A phenylalanine on a strand of bacterial DNA polymerase V subunit D offers its ring to a binder, amid a site of hydrophobic strand residues and aspartate-rich loops. The binder here is a 121-residue nanobody, numbered sequentially along its chain rather than by an antibody scheme. All structures and effects come from comparing computed models, and none is measured.

Target sequence: MAAGFPSPADDHLEGKLDLHELMVKRPAATFFCRADGDSMTGAGIHSGDLLVVDRSVQPHDGDIVVATLDGGLTVKTLRKTEDGWELASANPDYPSFPVDPDDGVQIWGVVTFAVSSLTKR

Starting nanobody: QVQLVESGGGLVQAGGSLRLSCAASGFTVSTASMWWYRQAPGKEREWVAAIRGGGGSTWYADSVKGRFTISRDNAKNTVYLQMNSLKPEDTAVYYCNVNLIGGLPSDKNYWGQGTQVTVSA

That phenylalanine is the target's F97, and the nanobody meets it with S33, W35 and N99. CDR3 runs along target residues L73 to K76, while CDR2 reaches target P98 and D103. The starting design is the current lead until a mutant outranks it.

D107->F, in CDR3, is predicted to bind far worse than the current lead. The aspartate forms a salt bridge with target K76, hydrogen-bonds to S39 and T74, packs on Y94 and pairs its backbone with that of D36. The mutant cannot be placed with confidence, probably because a phenyl ring supplies neither the charge nor the acceptors this polar niche calls for.

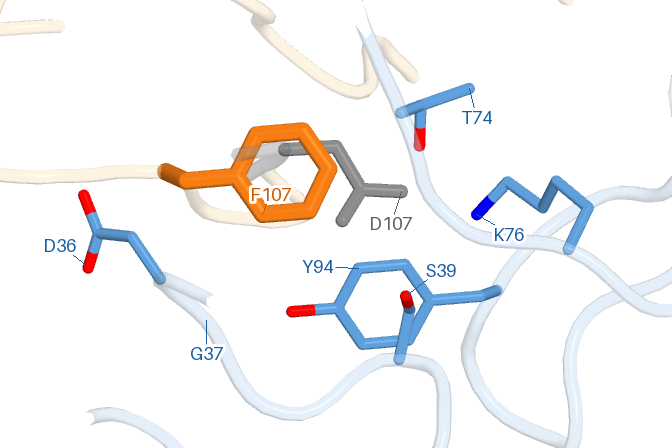
D107->F laid onto the lead's pose, with the old side chain gray, the new one orange, and target residues including S39, T74 and K76 blue. In every panel, a dashed line is a polar contact in that particular model; the text follows the consensus of the predictions, so the two can differ.

Incorporating N109->R, also in CDR3, is expected to reduce affinity. The asparagine hydrogen-bonds to the backbone of target D93 and rests on Y94. Arginine yields no reliable pose. It can donate hydrogen bonds too, but may be too long to reach the same backbone group comfortably.

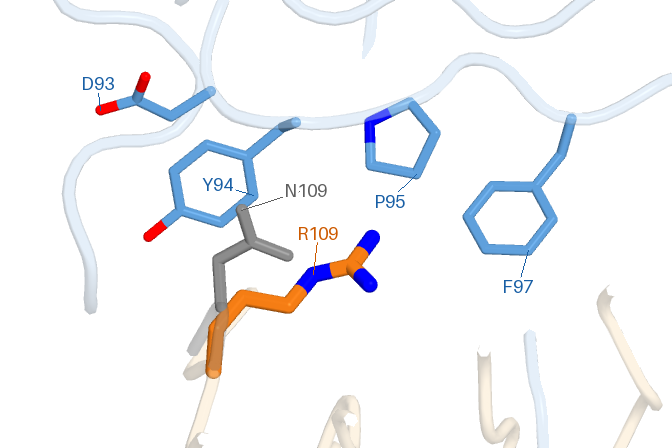
N109->R with target D93, Y94, P95 and F97.

The L104->V substitution is predicted to be neutral for affinity. Both side chains merely graze target R34 and L73, so shortening this CDR3 residue appears to give up little.

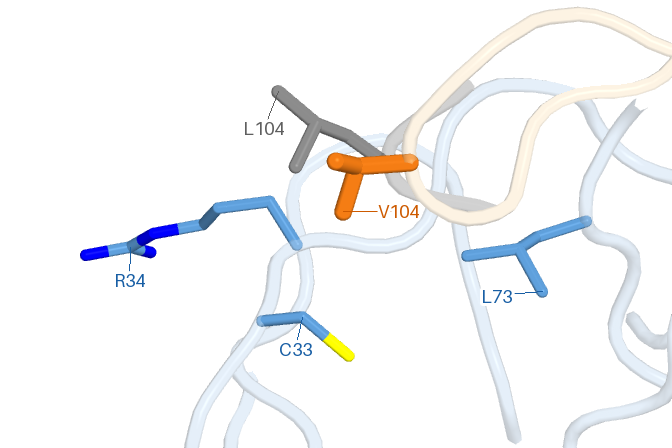
L104->V with target C33, R34 and L73.

N109->Y scores worse than the current lead in the prediction. The binding mode becomes uncertain, leaving no evidence that tyrosine can replace the asparagine's contacts with target D93 and Y94. Since arginine also loses here, the position seems to suit a compact polar group.

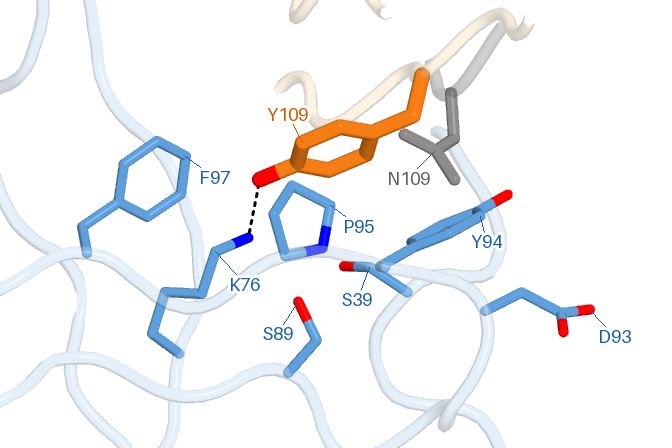
N109->Y with target residues including D93, Y94 and P95.

Introducing R52->N in CDR2 is expected to reduce affinity sharply. The arginine packs against target D103, forms a salt bridge with it and hydrogen-bonds to the backbone of P98. No dependable complex emerges with asparagine, which is neutral and presumably too short to span these partners.

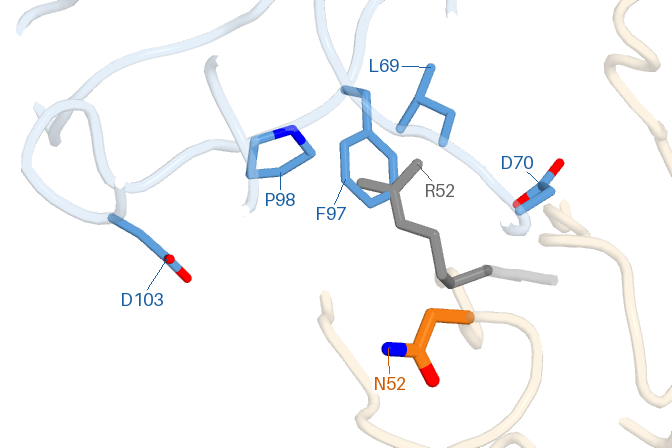
R52->N with target residues including P98 and D103.

The K108->Q substitution greatly lowers predicted affinity. This CDR3 lysine forms a salt bridge with target D36, and the mutant's placement is unresolved. Glutamine keeps much of the length and polarity, which suggests that the positive charge is what counts beside this acidic stretch.

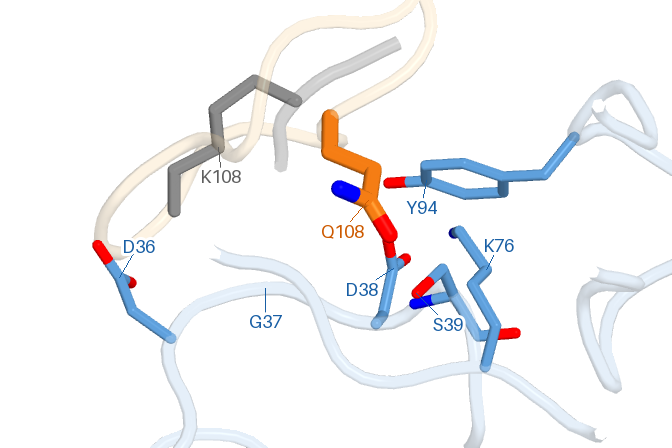
K108->Q laid onto the lead's pose, with target residues including D36 and D38.

For W59->R, in CDR2, modelled binding is worse than the current lead's. The tryptophan lies against target P98, a classic pairing of aromatic face and proline ring. Arginine gives no trustworthy pose, and the nearby target aspartates apparently do not compensate for losing that flat surface.

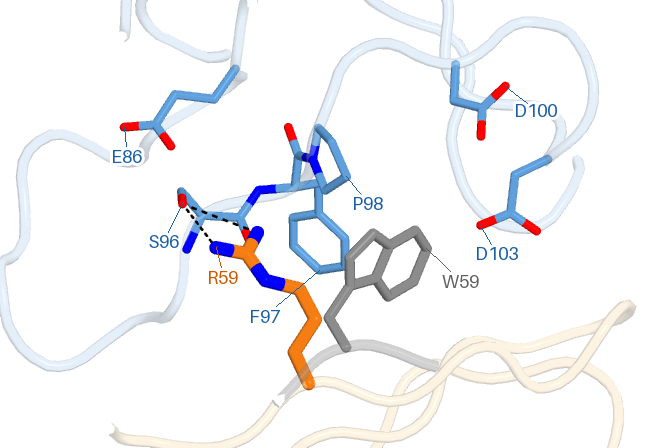
W59->R with target residues including P98, D100 and D103.

Incorporating S33->R in CDR1 is predicted to cut affinity steeply. The serine hydrogen-bonds to target D70 through both backbone and side chain while touching F97. The mutant does not settle convincingly on the target. Arginine could pair with an aspartate in principle, but probably lacks room here.

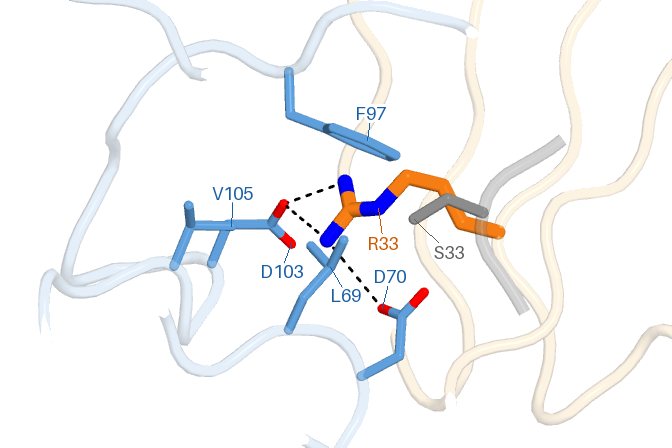
S33->R with target residues including D70 and F97.

The A32->D substitution, next door in CDR1, reduces computed affinity. The alanine only brushes target D70, so lost contacts hardly explain the result, and the mutant's pose is uncertain. Repulsion between the new carboxylate and D70 is a plausible cause.

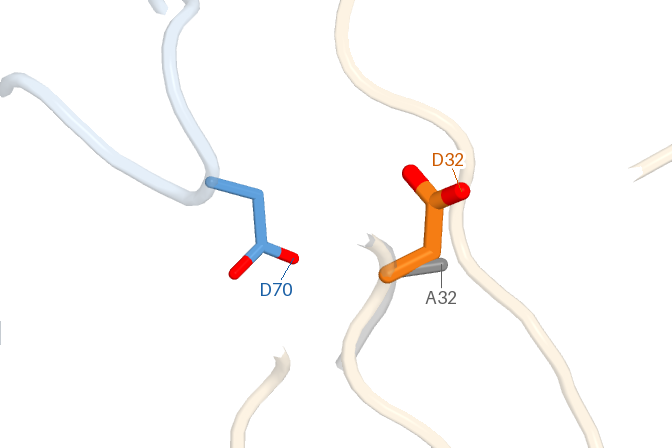
A32->D with target D70.

W35->P, at the end of CDR1, comes out far worse than the current lead in the model. The tryptophan covers target P95 and F97, whereas the mutant has no credible docked position. Proline removes the aromatic surface and a backbone NH, so it may both uncover the patch and disturb the nanobody's own strand.

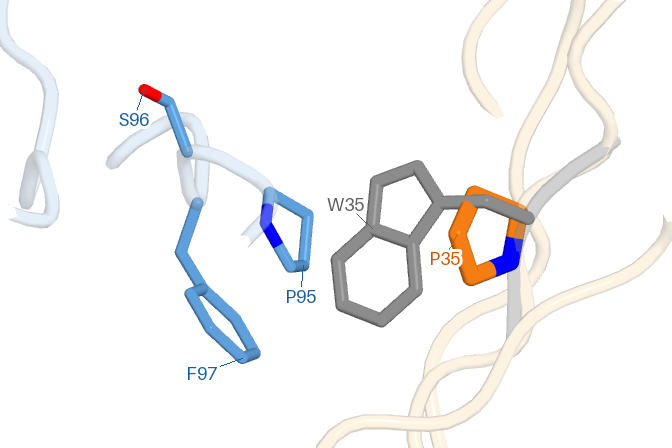
W35->P laid onto the lead's pose, with target P95, S96 and F97.

Adding I101->Y in CDR3 is expected to weaken binding. The isoleucine nestles among target L69, D70, G72, L73 and T74. With tyrosine the model finds no firm arrangement, perhaps because a long, rigid ring fits poorly where a branched aliphatic group sits.

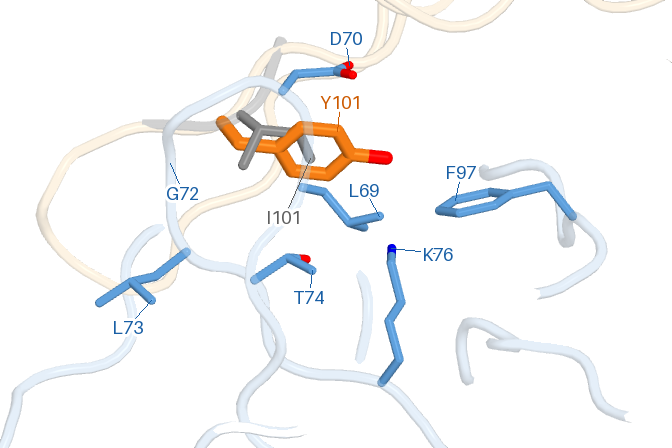
I101->Y with target residues including L69, G72, L73 and T74.

The S106->E substitution lowers predicted affinity. This CDR3 serine lies against target D36 and makes a backbone hydrogen bond with L73. The mutant's pose is in doubt, but glutamate would bring a negative charge close to D36, a likely source of repulsion.

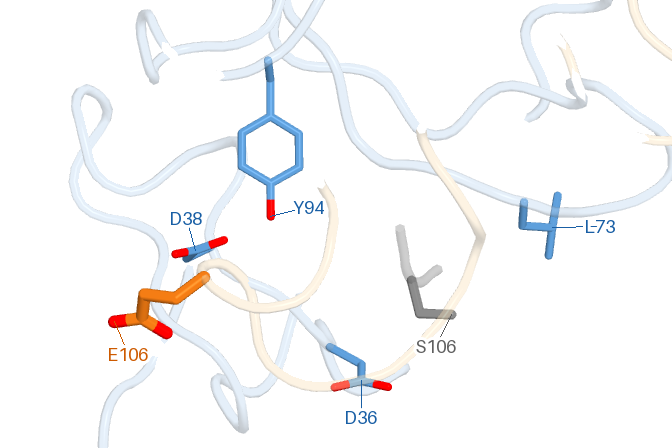
S106->E laid onto the lead's pose, with target residues including D36, D38 and L73.

P105->L, in CDR3, is predicted to bind far better than the current lead. The proline packs on target C33, L73, T74 and V75 and shares a backbone hydrogen bond with D36. Leucine keeps these contacts, extends to R34 and V66, and adds a backbone bond to L73. The gain probably reflects fuller filling of a hydrophobic pocket, together with the backbone NH that proline lacks.

The loop adjusts around it. Nanobody G102 and S106 lose their backbone bonds to target L73, S106 gains a hydrogen bond to D36, and I101 trades contact with L73 for F97. This mutant becomes the current lead.

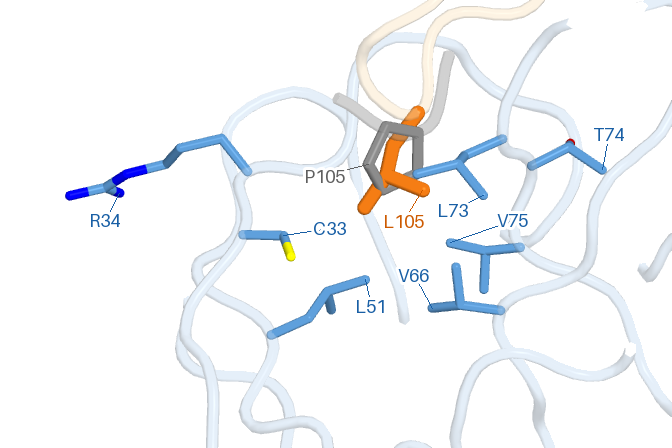
P105->L with target residues including C33, V66, L73 and V75.

Incorporating N99->Y in CDR3 of the new lead is expected to reduce affinity. The asparagine packs on target P95 and F97. Tyrosine keeps F97, exchanges P95 for Y94 and hydrogen-bonds to T74 and K76. Elsewhere, nanobody W35 loses a hydrogen bond to the target's S96 backbone, I101 leaves F97, and R52 switches its backbone partner from P98 to D103. The larger ring seems to gain its contacts at its neighbours' expense, and the lead is unchanged.

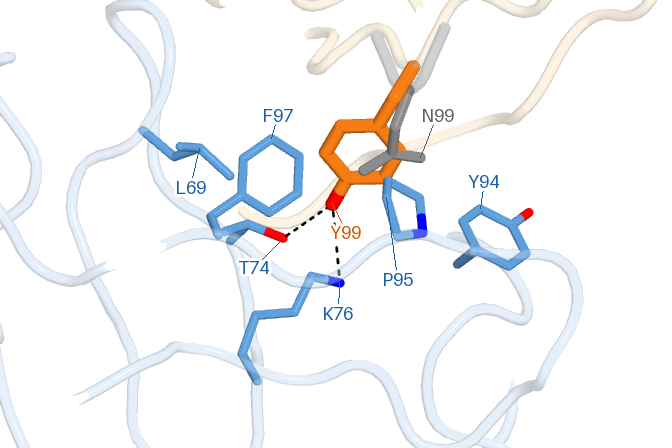
N99->Y with target residues including T74, K76, Y94 and F97.

The W35->F substitution enhances predicted affinity. Phenylalanine still packs on target P95 and F97, though it cannot make the tryptophan's hydrogen bond to the S96 backbone. Nanobody W59 now packs on and hydrogen-bonds to target D100, and N99 reaches Y94, while I101 loses F97 and D107 loses its bond to T74. With contacts moving both ways, the cause is unclear. Taken with the proline result, it suggests that an aromatic ring matters here and that a smaller one lets the surfaces seat better. The mutation is kept.

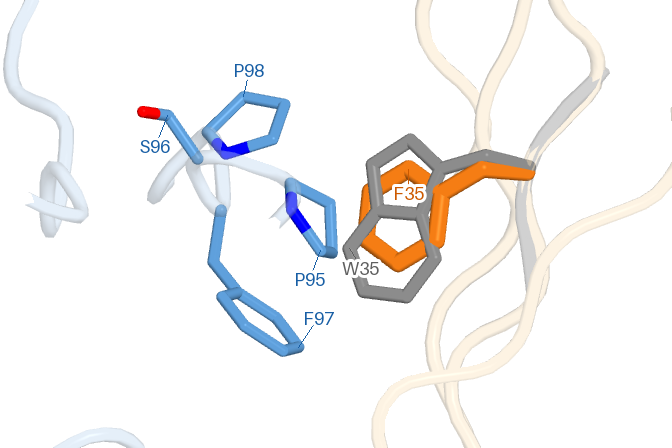
W35->F with target P95, S96, F97 and P98.

The best design overall carries P105->L + W35->F. It is predicted to bind far better than the start, with moderate confidence in its modelled interface.

Final nanobody: QVQLVESGGGLVQAGGSLRLSCAASGFTVSTASMFWYRQAPGKEREWVAAIRGGGGSTWYADSVKGRFTISRDNAKNTVYLQMNSLKPEDTAVYYCNVNLIGGLLSDKNYWGQGTQVTVSA

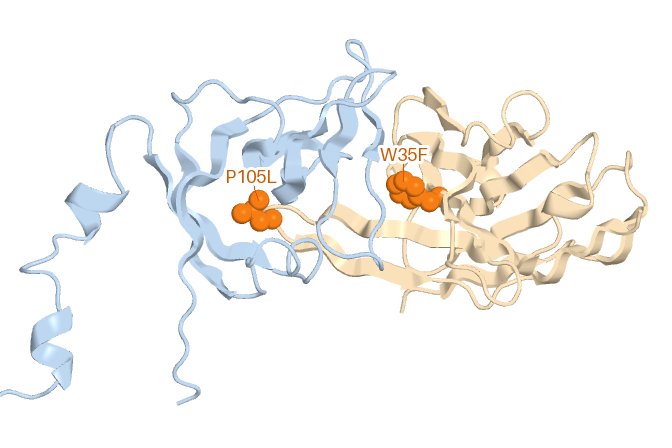
The whole final complex, with the target pale blue, the nanobody pale orange and the side chains that differ from the start as orange spheres.

On this target, the predictions favor a binder that covers two hydrophobic patches and complements the charges around them. The patch at target C33, V66 and L73 suits leucine at nanobody position 105, supported by backbone pairing with D36 and L73 and by isoleucine at 101. The patch at target P95 and F97 suits an aromatic at 35, preferably phenylalanine, with tryptophan at 59 over neighbouring P98. Around these, the models favor nanobody D107 facing target K76, R52 facing D103, and lysine at 108, although its salt bridge to D36 is not evident in the final model.

Nanobody positions 33, 99 and 109 appear to need compact polar side chains, while 104 accepts leucine or valine. The changes to avoid are added bulk at 33, 99, 101 or 109, proline at 35, loss of the charges at 52, 107 or 108, and acids at 32 or 106, where the target already presents aspartates.